Designing a nanobody against a Tox-MPTase4 domain protein

A tryptophan, set on a helix beside a glutamate, is the landmark of this largely helical site, which also offers more aromatic rings, leucines and charges of both signs. The target is a Tox-MPTase4 domain-containing protein from Chryseobacterium, possibly just one domain of it. Every structure and binding effect described here is calculated, with nothing measured.

Target sequence: MFLRYDATELTVQHEVWHIDDFKKLGFDEYHNTPNWKLEELVWERVWKQKNRWTQEEIIDSYKYYKTECGRQGADYKIVEELEKLIK

Starting nanobody: QVQLVESGGGLVQAGGSLKVSCAASGRTFSTYPMAWFRQAPGKEREFVSGIRLFGSTDYADSVKGRFTISRDNTKNTVSLQMDSLKPEDTAVYYCAAADDYVIRGYYPSDYDYWGQGTQVTVSS

Folding the sequences together gives this model.
């Protein structure tokens, strides 16, 4: 069980970014985009704004993205800065 | 401010290979998609390949299976390995980077920074 004291600013922003992407892509294109790609779009914005979030939030967001890539057989890369953060 | 500098262009025989590289400076390189476009004389600049920070790549249909884009965030470079080159691949190849977030990145208008280009000429 994930305890949510806790609809954190990042959690809300994550969903807002999905809504923004849906508006830009439209229904058909969004529906035809693999979920791991949709999550990559959000994860990139999390990383761009990494100074806004806690380290734990960044790591949780990355793990979610990584898990979605794994579920769909997609490759992903770790950047050196992120690798240092998670180790 | 981001600066992009292409290198590695030249003359190559059809069927040959060539690698072009793009050196980037600034913060934008690490967080945004980058791409290669090309422009043949009398034609519009067209998308060749794109790469995102965390691994997604995309290719124009005309180059799939022959060209490979790669990114080295440690060196701030993006490279395009071009194999099985054809005379139709002759063009100035441009590196591009976006300052703002983009979803697809297939259009020149999606990108804010451009290199000066490097000429690739494929002879028959």
């Amino acid at each position: 069980m994930f305890l949510r004291y806790d609809a954190t600013e990042l959690t809300v922003q994550h969903e807002v970014w999905h809504i923004d992407d849906f508006k830009k892509l439209g229904f058909d294109e969004y529906h035809n985009t693999p979920n791991w790609k949709l999550e990559e779009l959000v994860w990139e914005r999390v990383w761009k704004q990494k100074n806004r979030w806690t380290q734990e939030e960044i790591i949780d967001s990355y793990k979610y993205y990584k898990t979605e890539c794994g579920r769909q057989g997609a490759d992903y890369k770790i950047v050196e800065e992120l690798e240092k953060l998670i180790k | 401010q981001v600066q992009l500098v292409e290198s590695g262009g030249g003359l190559v025989q059809a069927g040959g290979s060539l690698k072009v590289s793009c050196a980037a400076s600034g913060r934008t390189f690490s967080t945004y998609p980058m791409a290669w476009f090309r422009q043949a004389p009398g034609k519009e600049r067209e998308f060749v390949s794109g790469i995102r920070l965390f691994g997604s790549t995309d290719y124009a249909d005309s180059v799939k299976g022959r060209f490979t884009i790669s990114r080295d965030n440690t060196k701030n470079t993006v490279s395009l390995q071009m194999d099985s080159l054809k005379p139709e691949d002759t063009a100035v190849y441009y590196c591009a980077a976006a300052d703002d977030y983009v979803i697809r990145g297939y259009y020149p208008s999606d990108y804010d920074y451009w290199g000066q280009g490097t000429q690739v000429t494929v002879s028959s």

Numbering runs sequentially along each chain, without an antibody scheme. The nanobody begins with CDR1 at the target's Lys48, CDR2 against the aromatic rings and nearby glutamates, and CDR3 around the target's Leu25 and Leu41. Each variant is made from the best design so far, the incumbent, and compared with it. Substitutions are always in the nanobody.

1. What happens with Ser30 to Gly in CDR1 and Phe54 to His in CDR2? Predicted binding is far weaker, and the model cannot place the variant reliably. Ser30 has no lasting contact, but Phe54 lies against the target's Trp43, Glu44, Trp47, Tyr65 and Val79, with a backbone hydrogen bond to Lys77. Histidine, smaller and more polar, probably suits this hydrophobic patch less well.

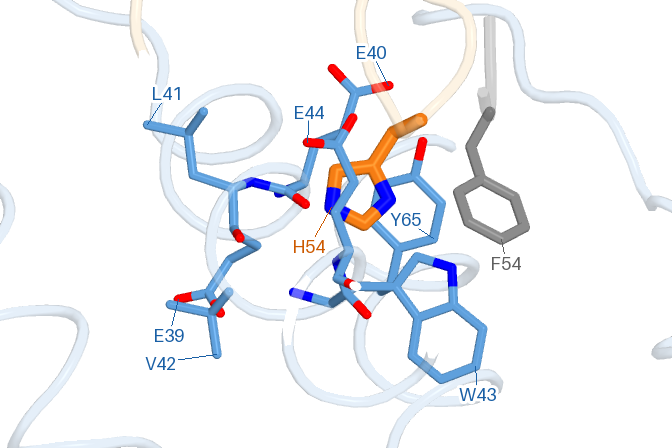
Phe54 to His, overlaid on the earlier pose near the target's Trp43, Glu44 and Tyr65, with the old side chain gray, the new one orange and target residues blue. Dashes in these pictures mark polar contacts in a single prediction; the discussion ignores those that don't recur across predictions.

2. How do Arg52 to Lys in CDR2 and Asp99 to Leu in CDR3 fare? The variant scores far below the incumbent, with no dependable pose. Arg52 forms a salt bridge with the target's Glu44, while Asp99 only grazes Lys48. Lysine keeps the charge but may miss the reach and geometry of arginine, although Leu99 could also be responsible.

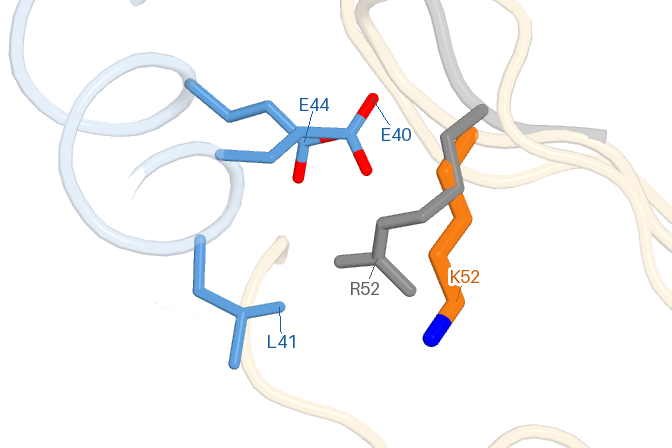
Arg52 to Lys, overlaid on the earlier pose by the target's Glu40 and Glu44.

3. And Ser56 to Asp in CDR2, with Asp99 to Pro? The modelled interaction gets much weaker, and its geometry is uncertain. Ser56 rests on the target's Trp36 and hydrogen-bonds to Glu40. Aspartate would plausibly repel that glutamate, and proline may distort CDR3.

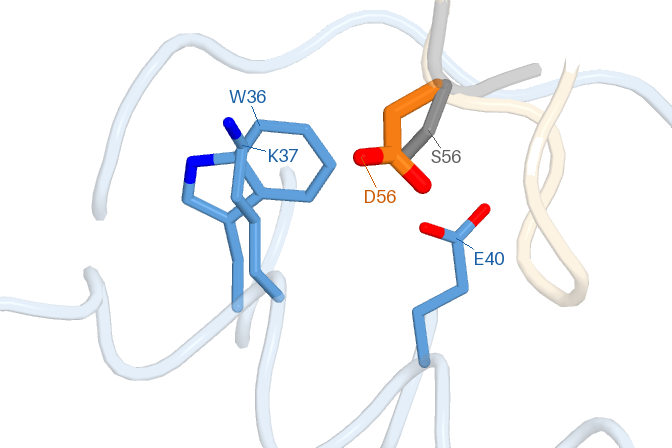
Ser56 to Asp, overlaid on the earlier pose by the target's Trp36 and Glu40.

4. What follows from Arg52 to Gly with Ser56 to Phe? This variant is predicted to bind far worse, and no convincing complex emerges. Glycine cannot bridge to the target's Glu44, and phenylalanine trades the hydroxyl beside Glu40 for a bulky ring. Either could be enough.

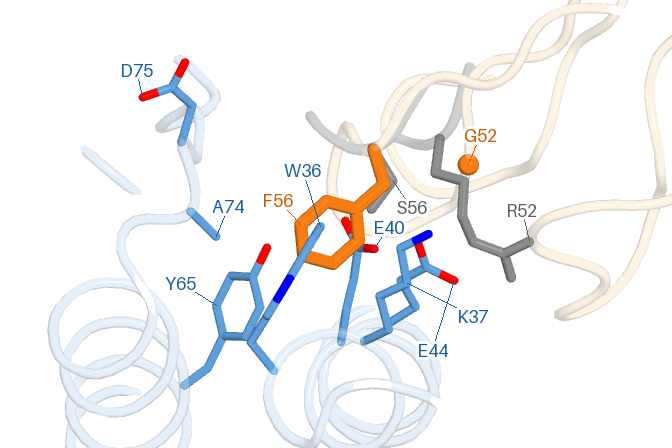
Ser56 to Phe and Arg52 to Gly, overlaid on the earlier pose near the target's Trp36, Glu40 and Glu44.

5. What about Ile103 to Thr and Tyr107 to Pro, both in CDR3? Predicted binding is stronger, and both substitutions enter the incumbent. Ile103 lies against the target's Asp21, Lys24 and Leu25, whereas threonine keeps only Lys24. Position 107 has no steady contact before or after. Elsewhere, the nanobody's Leu53 meets Lys48, Phe54 leans on Lys77, and Asp58 gains a salt bridge with Lys37. Its Arg104 gives up a bridge to Glu29 and now pairs with Glu40. The benefit may come from this resettling, and neither substitution can be credited alone.

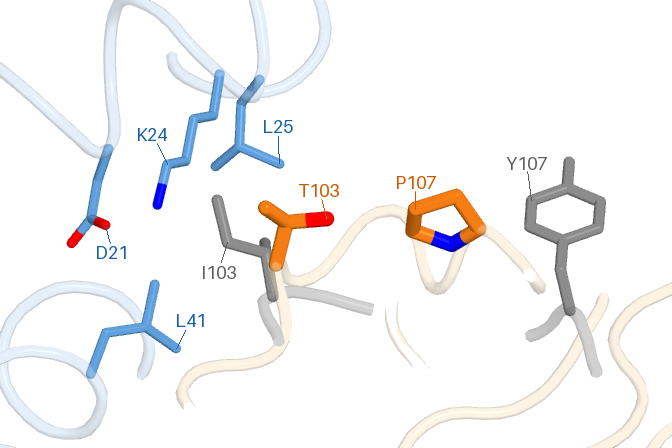
Ile103 to Thr and Tyr107 to Pro, with the target's Asp21, Lys24 and Leu25.

6. Where do Ser56 to Trp and, in CDR3, Arg104 to Asp lead? By the model, the variant is far less likely to bind and has no settled position. The incumbent's Arg104 lies along the target's Leu25, Lys37 and Leu41 and hydrogen-bonds to the Lys37 backbone. Aspartate would remove its like-charge approach to Lys37, but also its bridge to Glu40. Tryptophan at 56 may add crowding near that same glutamate.

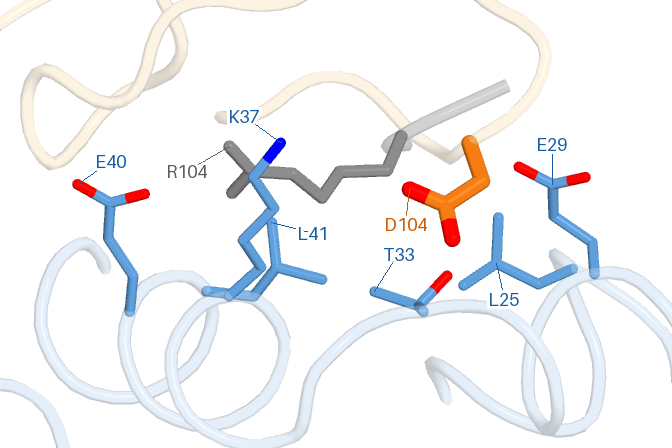
Arg104 to Asp, overlaid on the earlier pose among the target's Lys37, Glu40 and Leu41.

7. Now take Ser56 to Gly with Tyr101 to Val in CDR3: what results? It scores below the incumbent. Glycine loses the target's Trp36 and Glu40. Valine keeps Lys24 and Leu41 and adds Leu25, but lacks tyrosine's packing against Arg45 and hydrogen bond to Asp21. The pose shifts, and the nanobody's Asp100 bridges to Arg45, while the Asp58 salt bridge and backbone hydrogen bonds from Phe54 and Asp99 disappear. The two lost hydroxyls may be part of the cost.

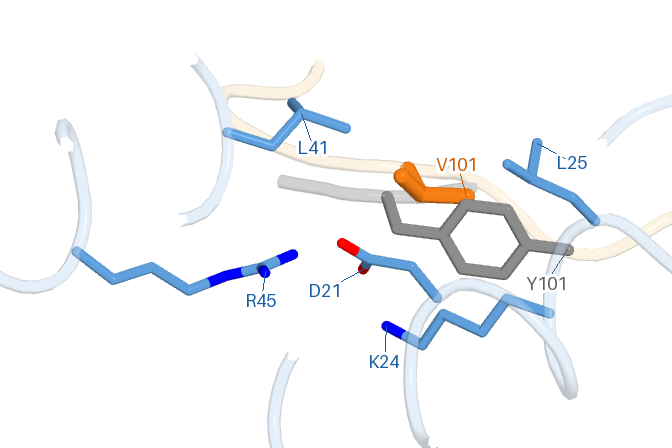
Tyr101 to Val by the target's Asp21, Leu41 and Arg45, with the old binder overlaid on the new pose.

8. What do Asp58 to Gln in CDR2 and Tyr101 to Ile do? The modelled interaction gets weaker. Neutral glutamine loses the salt bridge to the target's Lys37. Isoleucine sits against Leu41, Glu44 and Arg45 but cannot hydrogen-bond to Asp21. The nanobody's Arg104 regains its Glu29 bridge, while Phe54 loses its backbone bond and Ser56 leaves Trp36. Hydrophobic packing alone seems not to replace the polar links.

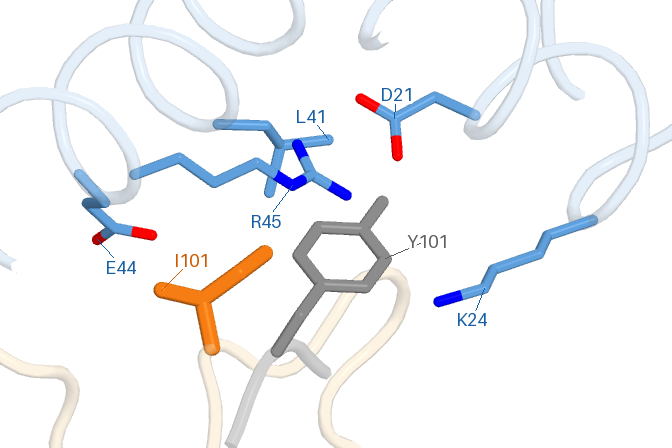
Tyr101 to Ile, with the target's Asp21, Leu41, Glu44 and Arg45.

9. Suppose Ser56 to His accompanies Asp58 to Gln? Predicted binding is much weaker, with no trustworthy pose. The salt bridge to the target's Lys37 is again ruled out, and histidine may be too large beside Trp36 and Glu40.

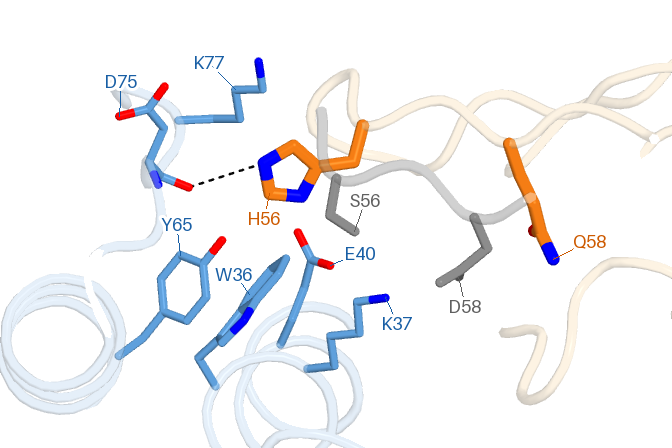
Ser56 to His and Asp58 to Gln, with the target's Trp36, Lys37 and Glu40.

10. How does the model take Asp100 to Glu and Gly105 to Asn, both in CDR3? The variant is predicted to bind better and becomes the incumbent. Asp100 only brushes the target's Lys48, and glutamate finds no steady partner. Gly105 hardly reaches Leu25, but asparagine packs against it and hydrogen-bonds to the Lys24 backbone. The nanobody's Thr103 adds Leu25 and a hydrogen bond to Asp21, and Tyr32 meets Lys48 as Leu53 and Asp99 release it. Asparagine is the likelier contributor, though it is not tested alone.

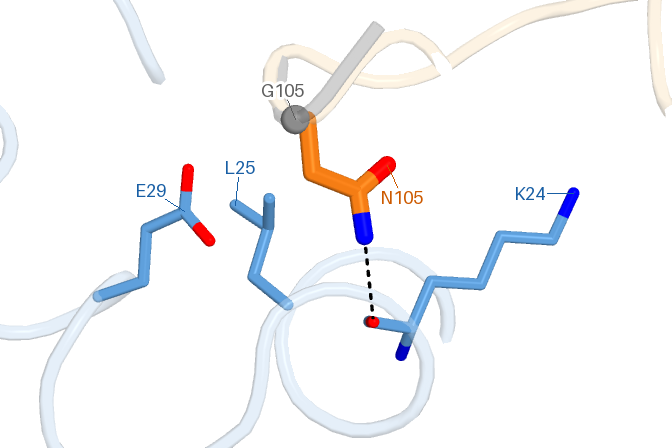
Gly105 to Asn, with the target's Lys24, Leu25 and Glu29.

11. What comes of Tyr32 to Asn in CDR1, with Ser56 to Asp? It scores far below the incumbent, and its placement is unreliable. Asparagine lacks the ring that lies against the target's Lys48, and aspartate again risks repelling Glu40.

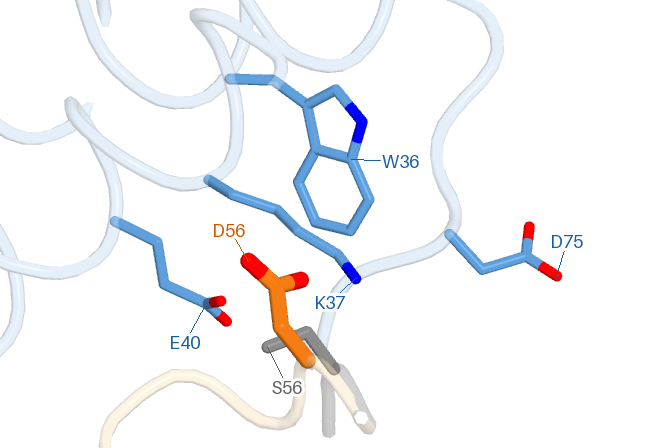
Ser56 to Asp, overlaid on the earlier pose near the target's Trp36, Lys37 and Glu40.

12. And Tyr32 to Glu, with Leu53 to Phe in CDR2? The variant is less likely to bind, by the model. Glutamate replaces packing on the target's Lys48 with a salt bridge, while phenylalanine loses leucine's faint contacts with Glu44, Trp47 and Lys77. The nanobody's Arg104 gains Leu25, but Thr103, Arg104 and Asn105 each lose a hydrogen bond. The new charge pair apparently does not offset these distant losses.

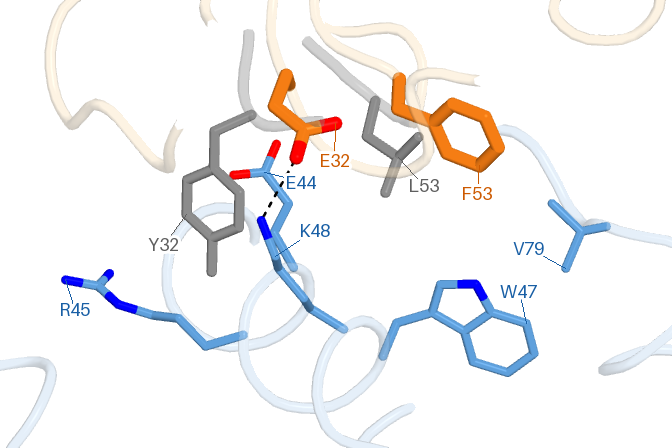
Leu53 to Phe and Tyr32 to Glu, with the target's Glu44, Trp47 and Lys48.

13. What if Leu53 to Tyr joins Phe54 to Tyr? The modelled interaction gets far weaker, leaving no clear pose. Phe54 now nestles among the target's Trp43, Glu44, Trp47, Lys77 and Val79, where an added hydroxyl may lack room or a partner. The larger ring at the barely engaged position 53 could also interfere.

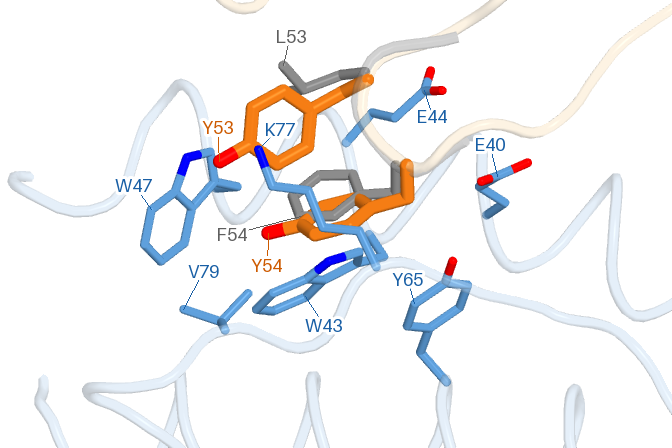
Phe54 to Tyr and Leu53 to Tyr, overlaid on the earlier pose by the target's Trp43, Trp47 and Val79.

14. How do Arg104 to Pro and Asn105 to Met perform? The variant is predicted to bind much worse, and the model settles on no arrangement. Proline cannot bridge to the target's Glu40 and may bend the loop. Methionine could cover Leu25, but its side chain cannot donate a hydrogen bond to the Lys24 backbone.

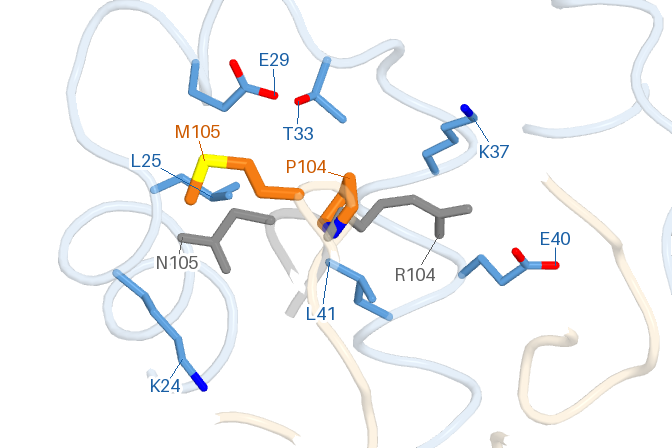
Arg104 to Pro and Asn105 to Met, with the target's Lys24, Leu25, Lys37 and Glu40.

15. What is the effect of Arg52 to Gly with Asn105 to Phe? Predicted binding is far weaker, and the pose is in doubt. The side chains that link to the target's Glu44 and Lys24 backbone go together, so their costs cannot be separated.

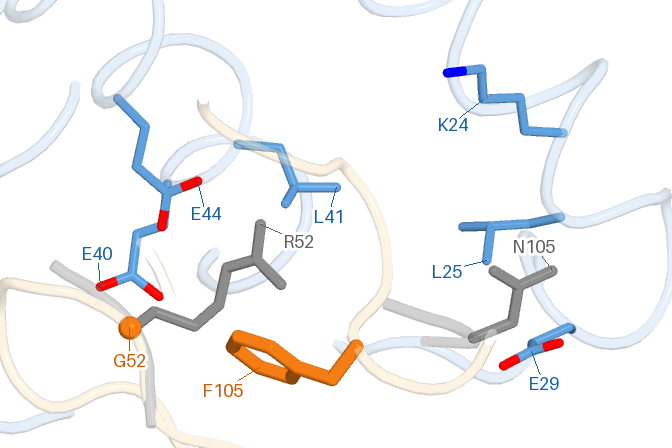
Arg52 to Gly and Asn105 to Phe, overlaid on the earlier pose near the target's Lys24, Leu25 and Glu44.

16. What about Arg52 to Phe with Asn105 to Ile? This variant scores far below the incumbent and yields no credible pose. Both side chains could pack, but neither offers the target's Glu44 a charge or the Lys24 backbone a hydrogen bond, which suggests that bulk is insufficient here.

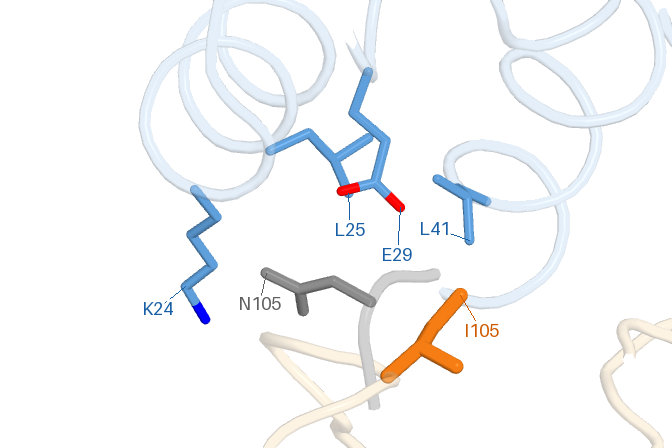
Asn105 to Ile, overlaid on the earlier pose by the target's Lys24 and Leu25.

The best design overall is variant 10, carrying Asp100 to Glu, Ile103 to Thr, Gly105 to Asn and Tyr107 to Pro. It scores far above the start, and its predicted interface is moderately confident.

Final nanobody: QVQLVESGGGLVQAGGSLKVSCAASGRTFSTYPMAWFRQAPGKEREFVSGIRLFGSTDYADSVKGRFTISRDNTKNTVSLQMDSLKPEDTAVYYCAAADEYVTRNYPPSDYDYWGQGTQVTVSS

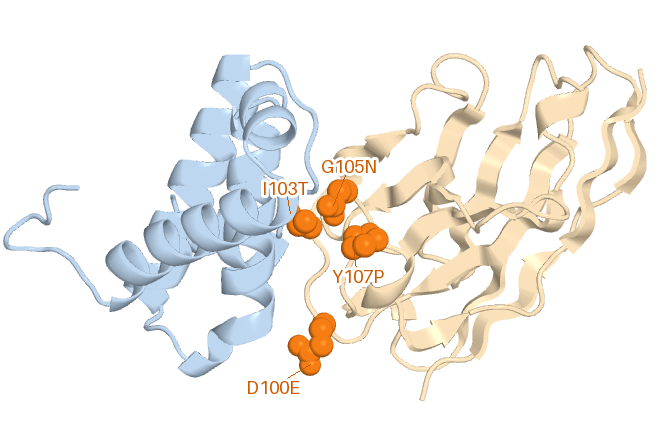
The final complex, with the target pale blue, the nanobody pale orange and the changed side chains as orange spheres.

What does this target want from a binder? Since substitutions come in pairs, each preference is an inference. In CDR2, the predictions favor phenylalanine at 54 against the target's Trp43, Trp47 and Val79, arginine at 52 for Glu44, a small hydroxyl at 56 for Glu40, and an acid at 58 for Lys37. In CDR1, they favor tyrosine at 32 against Lys48.

In CDR3, they favor side chains that both pack and make polar bonds: tyrosine at 101 for the target's Asp21, Leu41 and Arg45, threonine at 103 for Asp21 and Leu25, arginine at 104 for Glu40, and asparagine at 105 for Leu25 and the Lys24 backbone. They argue against a more polar ring at 54, bulk or negative charge at 56, replacing either arginine, and purely hydrophobic side chains at 101 or 105.